# Fitting a minibinder to a DUF4404 protein

The starting design is a helical minibinder of 91 residues, set against a DUF4404 domain-containing protein from a Chthoniobacterales bacterium.

Target: MRSIRRTEARSPTTMIEDRIEVIESTLVQAQNIPGDRKAELLKLVAELRSEVRKLAETHRDEASSIASFAEVSAHEVSRSQKNTQLAETALHGLHLSVQGLEESHPVIVGIVNRFATALSNMGL

Starting binder: SEASEAAANTPAGRENLRRILKLSRQLAKDPELSDEYKALMYYQLAVLSPSKEAKEKVAEYGQRLIDKAEDEEEKEFLKEYYKRIMEAVNQ

In silico complex, binder last:
């Protein structure tokens, strides 16, 4: 919660954006991520932010679920003492959140899959 | 929206939602998950499958975070944050 911007959360769409801000802050502050991996993850977060905003216009529940599971995944992967089961459960939720969007929203599905893979490669 | 509602109303969409809710509950109840992320998972449950129980759990874990805050500025921030969270889930 301390990583949430001092600008307070406002609407449900704002809550989704707050989740993305927390993901970015979590990855920036993580001490266990090599710099080139961190740069890759932050680039994917920027892409995720753009595509989640678009998805939220027509698929708010899916966008919310993506953002929430992505935040838990990033947090649990970035911990020095990882809980593999929590991280894997959150990543599973992230994959489920884009299931069924493959034909209609292939760009966000691709970004989520790459983000989840990059997180998994951080030693799960 | 019509597209989101149509997807959720198919048998495959309903099953996928059930799995998402199951994982959210599994995370929310795990003693290893911090109160902050328990609150987030109950918020997700309250948004995706509104219930009095889910909304009460958001408030419960939000209050625990408020009570744990060590300084007054953080405490006041959390109070305002969870006030807005509760407004969002009660829409």
């Amino acid at each position: 919660m301390r990583s949430i911007r001092r600008t307070e959360a406002r609407s449900p769409t704002t809550m989704i954006e707050d989740r993305i801000e927390v993901i970015e802050s979590t990855l920036v502050q993580a001490q266990n991520i090599p710099g080139d991996r961190k740069a890759e993850l932050l680039k994917l977060v920027a892409e995720l932010r753009s595509e989640v905003r678009k998805l939220a216009e027509t698929h708010r529940d899916e966008a919310s679920s993506i953002a929430s599971f992505a935040e838990v995944s990033a947090h649990e992967v970035s911990r020095s003492q990882k809980n593999t089961q929590l991280a894997e459960t959150a990543l599973h939720g992230l994959h489920l959140s884009v299931q069924g969007l493959e034909e209609s929203h292939p760009v966000i599905v691709g970004i989520v899959n790459r983000f989840a893979t990059a997180l998994s490669n951080m030693g799960l | 929206s019509e597209a989101s509602e149509a997807a959720a109303n198919t048998p495959a969409g309903r099953e996928n939602l059930r799995r998402i809710l199951k994982l959210s509950r599994q995370l929310a109840k795990d003693p290893e998950l911090s109160d902050e992320y328990k609150a987030l998972m109950y918020y997700q449950l309250a948004v995706l499958s509104p219930s009095k129980e889910a909304k009460e759990k958001v408030a419960e874990y939000g209050q625990r975070l408020i009570d744990k805050a060590e300084d007054e500025e953080e405490k006041e921030f959390l109070k305002e944050y969870y006030k807005r969270i509760m407004e969002a889930v009660n829409q």

Nothing here has been made or tested: all structures and binding effects are computed.

The binder's helix 1 lays I20, L23 and L27 on a largely nonpolar target patch that includes F69, T89 and L96. Helix 2 follows a more polar stretch, from the target's D61 to H75, and helix 4 meets the target's N-terminal region. Each design is compared with the template, the best design so far. Replacements are always in the binder.

## Helix 1 and its neighbors

Q: The binder's I20 packs on the target's F69 and L96. Is predicted binding lower or higher after I20L?

A: Lower. L20 keeps L96 but loses F69, while the binder's A3 and S4 gain contacts with the target's H59 and D61. Leucine branches differently from isoleucine and may fit less snugly in this setting. The template stays.

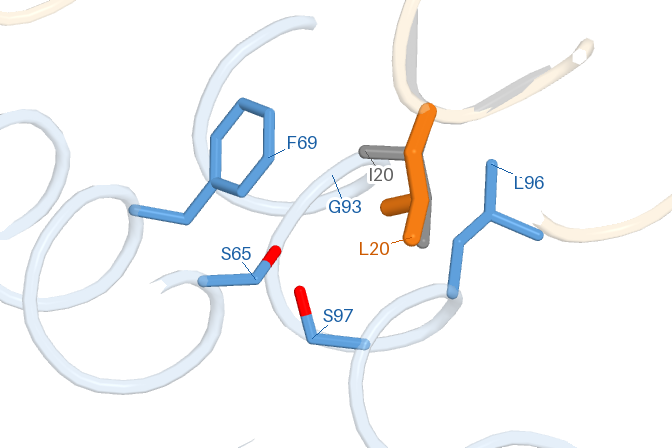
I20L near the target's F69, G93 and L96, with the old side chain gray, the new one orange and target residues blue. In every panel, a dashed line is a polar contact in that particular model; the text counts only contacts that most of the models share.

Q: The binder's N16 hydrogen-bonds to the backbone of the target's L96, I20 packs as before, and M86 has no steady contact. True or false: N16R/I20L/M86L changes predicted binding very little.

A: False; it improves, and this design becomes the template. R16 keeps the backbone bond, forms a salt bridge with the target's E62 and packs on Q99. L20 now touches F69, G93 and L96, while binder position 86 stays out of contact. Since I20L alone does worse, its companions probably matter, with arginine's reach and charge a plausible but unisolated cause.

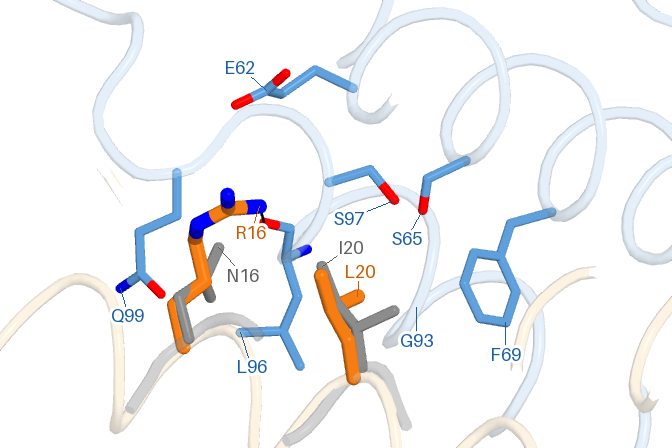
I20L and N16R with the target's E62, F69, G93, L96 and Q99.

Q: Besides R16's contacts, the binder has L23 on the target's T89, H92 and L96, and F77 on R6 and R10. Is R16Q/L23F/F77Y a good or bad idea for binding?

A: A bad idea; predicted binding drops sharply, and no reliable pose emerges. Glutamine cannot form a salt bridge, and phenylalanine may crowd position 23, but the effects cannot be separated. The template is unchanged.

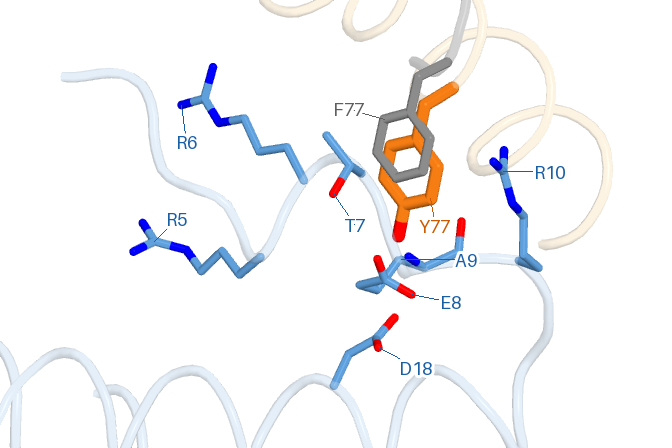
F77Y, laid onto the earlier design's pose, near the target's R5, R6 and R10.

Q: The binder's L20 and L23 cover the patch around the target's L96, and E70 pairs with the target's R2. Indicate whether L20F/L23Y/E70D raises, lowers or preserves binding.

A: It lowers predicted binding greatly, leaving the binder's placement uncertain. Two aromatic rings may be too bulky where leucines fit, and the shorter aspartate may reach R2 less easily. None is kept.

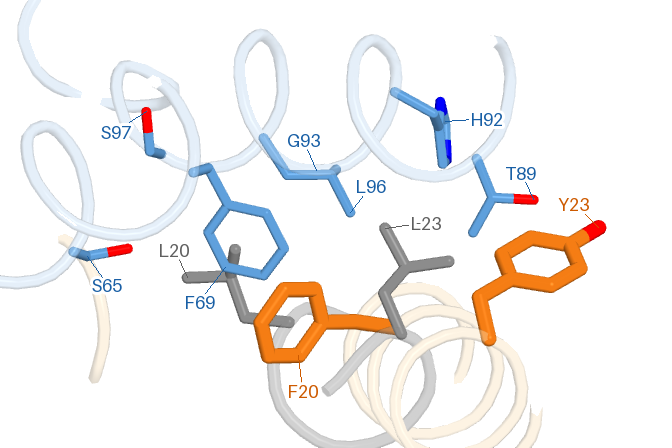
L20F and L23Y with the target's F69, T89, H92 and L96.

Q: The binder's L27 packs on the target's F69, L86, T89 and A90. Its E36 sits near the like-charged target E71, and V47 grazes D61. What is the verdict on L27Q/E36K/V47A: tighter, looser or the same?

A: Much looser in the prediction, with no dependable pose, so the template stays. A polar amide on the nonpolar patch is a likely cost, and any relief of repulsion by K36 fails to rescue the combination.

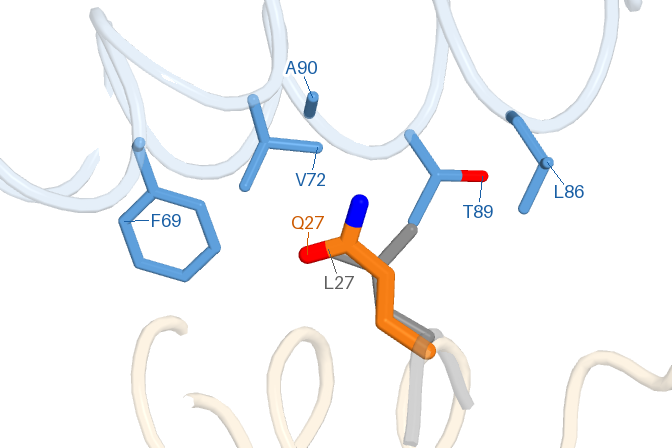
L27Q, laid onto the earlier design's pose, with the target's F69, L86, T89 and A90.

Q: The binder's L20 and L27 both touch the target's F69, and D30 rests on the target's L86. Does L20E/L27E/D30T help or harm binding?

A: It harms predicted binding severely and is dropped. The new contacts are unknown because the pose is unreliable. Burying two carboxylates against nonpolar groups would strip away their water with little in return, which probably contributes.

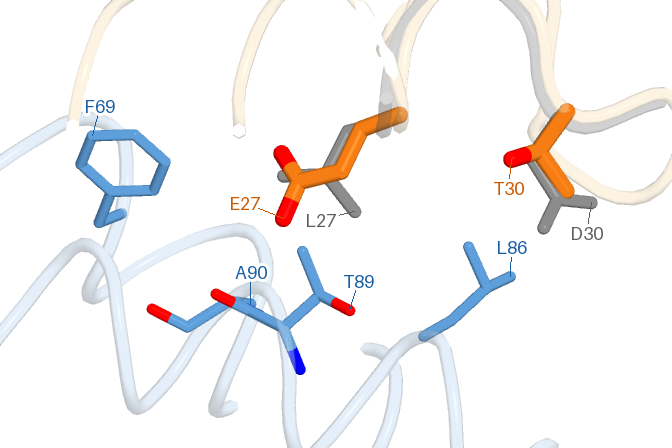
L27E and D30T, laid onto the earlier design's pose, near the target's F69, L86, T89 and A90.

Q: The binder's D30, in the loop after helix 1, packs on the target's L86. Is predicted binding lower or higher after D30A?

A: Higher, and this becomes the template. A30 only brushes L86, and the binder's Q26 and Y43 lose their contacts with the target's T89 and M15. Added packing therefore does not explain the gain; removing a charge from beside a leucine might.

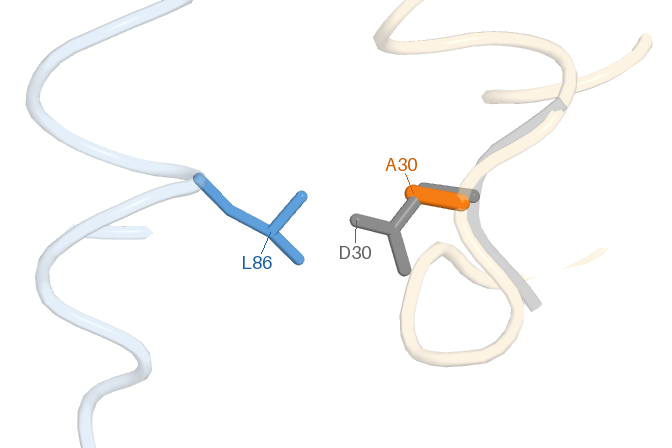
D30A beside the target's L86.

Q: The binder's K22, on helix 1, has no steady target contact. True or false: K22R changes predicted binding very little.

A: True. R22 also stays clear of the target and keeps the positive charge, so the interface probably sees little difference. The template retains K22.

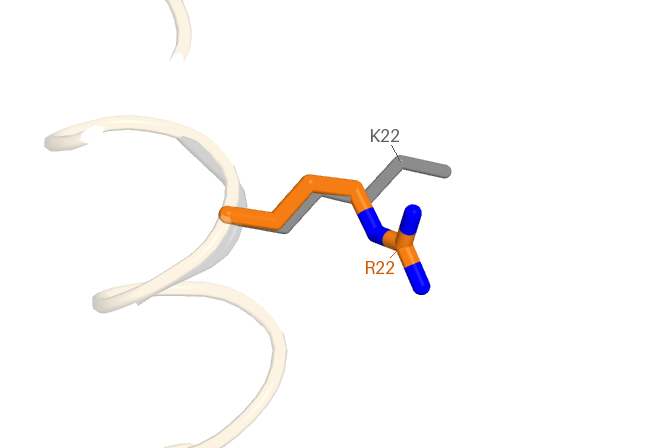
K22R, with no target residue close enough to be drawn.

## Helices 2 and 4 and the interface rim

Q: The binder's L23 packs on the target's T89 and H92. Y37 hydrogen-bonds to the target's E71 and packs on E71, V72 and H75, while R84 bonds to A9's backbone near the like-charged R10. Is L23S/Y37T/R84W a good or bad idea?

A: A bad idea; predicted affinity falls steeply, and the template stays. S23 shifts to the target's F69, T37 keeps only V72, and W84 packs on P12. The binder's Y81 also loses its hydrogen bond to the target's R19. Shrinking two interface side chains and giving up hydrogen bonds could all contribute.

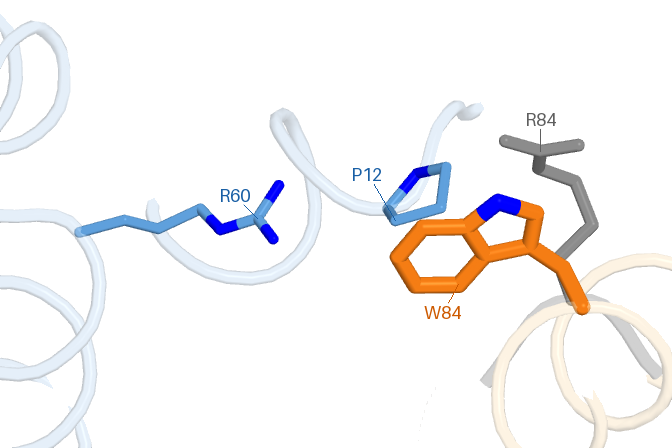
R84W near the target's P12 and R60, with the old binder laid onto the new pose.

Q: The binder's Y37 spans the target's E71, V72 and H75. Indicate whether Y37I alone raises, lowers or preserves binding.

A: It lowers predicted binding greatly and is discarded. I37 still touches V72 and H75 but loses both the packing and the hydrogen bond with E71. This partly polar site seems to need a long, flat side chain that can donate a hydrogen bond.

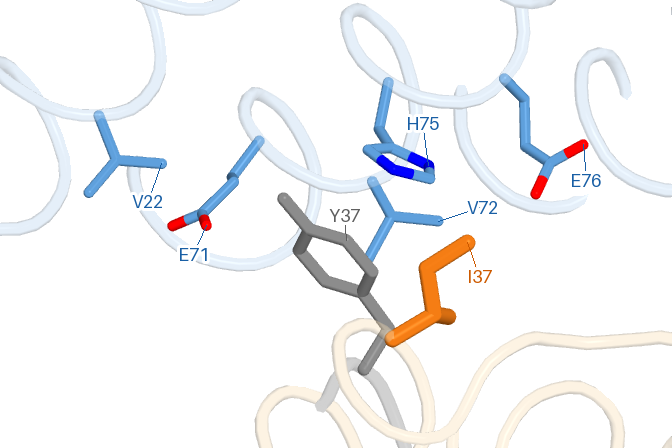
Y37I with the target's V22, E71, V72 and H75.

Q: The binder's L78, on helix 4, packs on the target's M1. Does L78S give tighter, looser or the same binding?

A: About the same, as modelled. S78 has no steady contact, while the binder's Y43 regains the target's M15 and S4 bonds to D61's backbone. Packing on a flexible chain end is probably worth little. The template keeps L78.

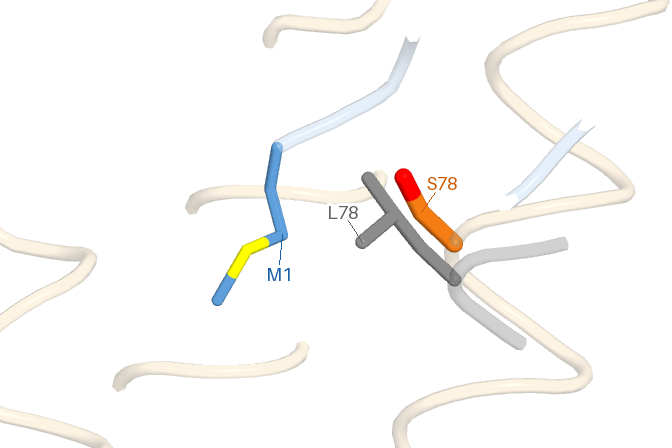
L78S beside the target's M1.

Q: The binder's loop residue E32 lightly touches the target's R79, N83 and L86. Does E32Q help or harm binding?

A: Neither, really; predicted binding holds steady and E32 stays. Q32 hydrogen-bonds to N83, but a bond at the exposed rim probably just replaces one with water.

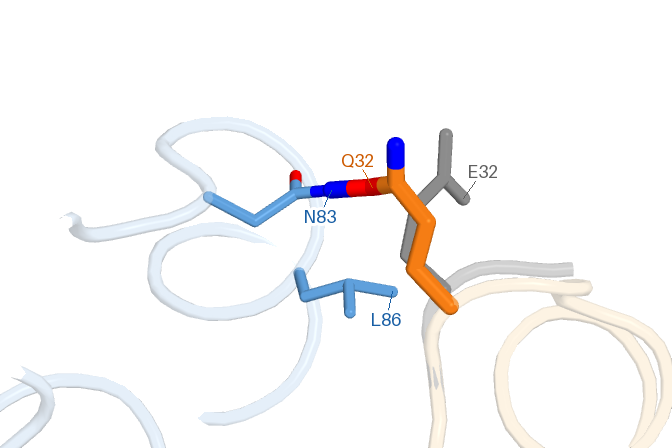
E32Q with the target's N83 and L86.

Q: The binder's Q44, on helix 2, packs on and hydrogen-bonds to the target's S65. Is predicted binding lower or higher after Q44D?

A: Higher, making this the template. D44 keeps both interactions. Elsewhere the binder's L20, M41 and V47 gain the target's S97, S68 and D61, respectively, while R16 and R19 lose hydrogen bonds and L23 leaves T89. A shorter side chain may let the helices settle closer, though the local contacts alone do not explain the gain.

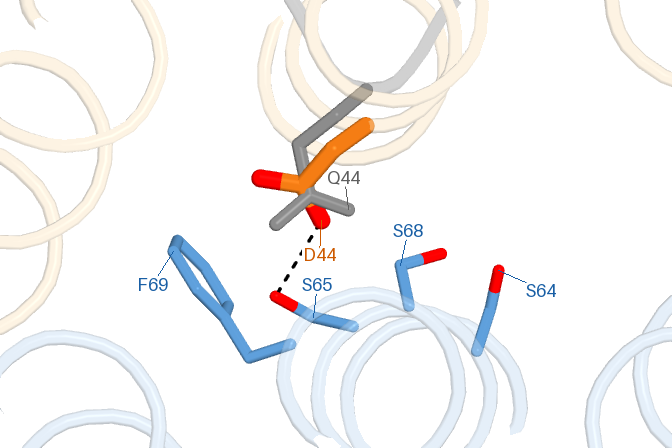
Q44D with the target's S64, S65, S68 and F69.

## Packing across the helical face

Q: The binder's L20 packs on the target's F69, G93, L96 and S97. L33 touches the target's L86, and D67 has no steady contact. True or false: L20I/L33V/D67E changes predicted binding very little.

A: False; it deteriorates greatly, and the template stays. I20 keeps only F69 and L96, V33 still touches L86, and E67 remains out of contact. Lost packing at position 20 may contribute, but the other replacements could too. Isoleucine does better than leucine in the starting design, so any preference seems to depend on the surroundings.

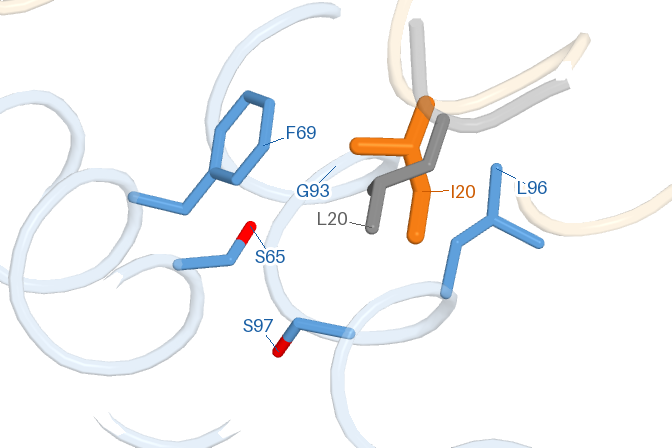
L20I with the target's F69, G93, L96 and S97.

Q: The binder's L48, on helix 2, packs on the target's D61 and S65. Is L48M a good or bad idea for binding?

A: A bad idea; predicted binding drops, and L48 stays. M48 loses D61 and only skims S65, although the binder's R16 and D44 pick up contacts. Flexible, unbranched methionine may fill this spot less well than leucine.

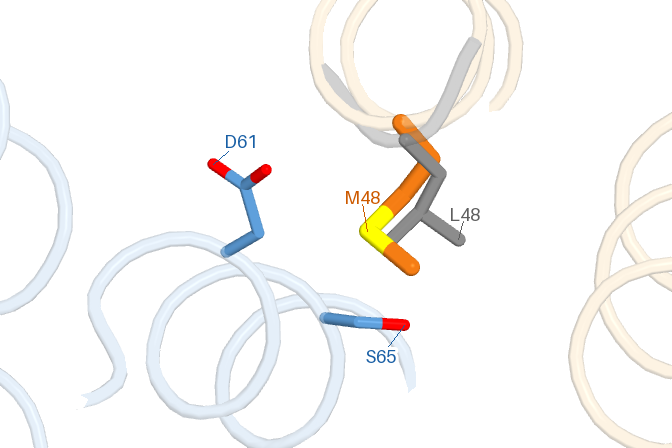
L48M with the target's D61 and S65.

Q: The binder's E73, on helix 4, forms a salt bridge with the target's R5. Indicate whether E73M raises, lowers or preserves binding.

A: It preserves predicted binding, even though M73 has no steady contact. The bridge is probably exposed to water and contributes little overall. The template is unchanged.

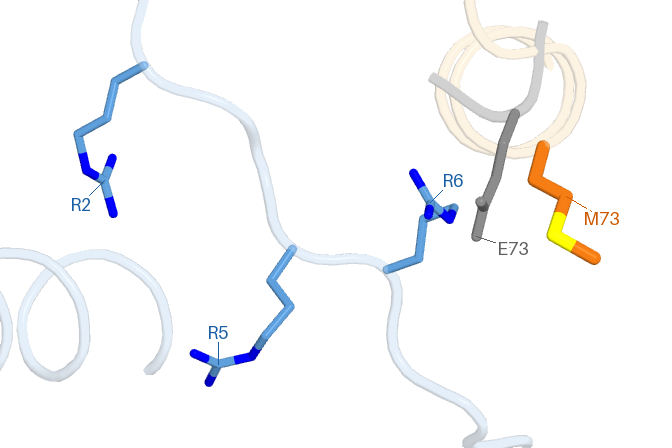
E73M near the target's R2, R5 and R6.

Q: The binder's Y37 holds the target's E71, V72 and H75, L40 packs on the target's R19, S68 and E71, and I85 touches M15. What is the verdict on Y37W/L40T/I85Q: tighter, looser or the same?

A: About the same in the prediction, so the template stays. W37 keeps the packing, adds the target's V22 and hydrogen-bonds to H75. T40 trades R19 for V72 and bonds to E71, while Q85 still touches M15. The result fits a need for an aromatic donor at position 37, though gains and losses among the replacements may cancel.

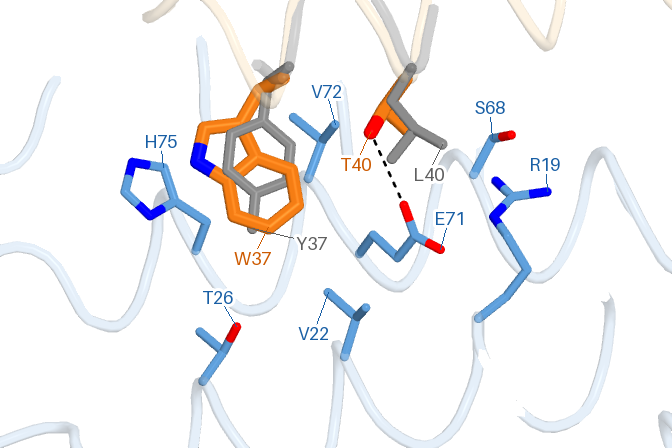
Y37W and L40T with the target's R19, V22, S68, E71, V72 and H75.

## The whole interface

The best design carries N16R/I20L/D30A/Q44D/M86L. It is predicted to bind far better than the starting design, and its modelled interface is confident.

Final binder: SEASEAAANTPAGRERLRRLLKLSRQLAKAPELSDEYKALMYYDLAVLSPSKEAKEKVAEYGQRLIDKAEDEEEKEFLKEYYKRILEAVNQ

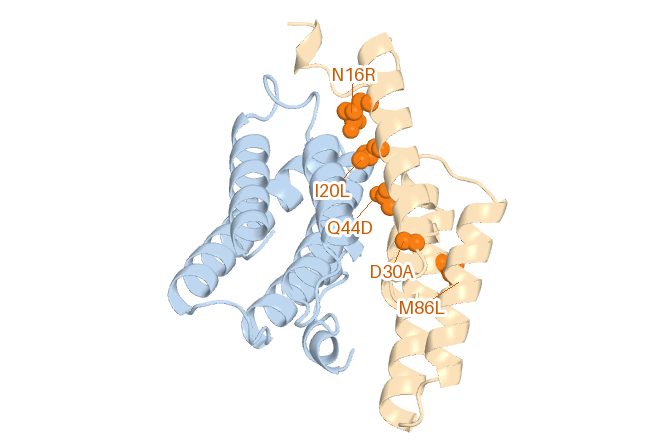
The final complex, with the target pale blue, the binder pale orange and side chains that differ from the start as orange spheres.

On helix 1, the predictions favor medium-sized aliphatic residues at binder positions 20, 23 and 27, against the target's F69, T89, H92 and L96. Designs with aromatic, polar or charged replacements there all fare far worse, though each carries several changes. Arginine at 16 belongs to an improved combination and ends up against the target's Q99. At 30, beside the target's L86, alanine is favored over aspartate.

On helix 2, the predictions favor a large aromatic hydrogen-bond donor at 37, facing the target's E71, V72 and H75. They also favor a short aspartate at 44 against S65, and leucine at 48 against D61 and S65. Binder positions 22, 32, 73 and 78 tolerate the replacements tried.

The changes to avoid, by these predictions, are crowding or adding charge to the nonpolar patch, shrinking the side chain at 37, and exchanging leucine for methionine at 48.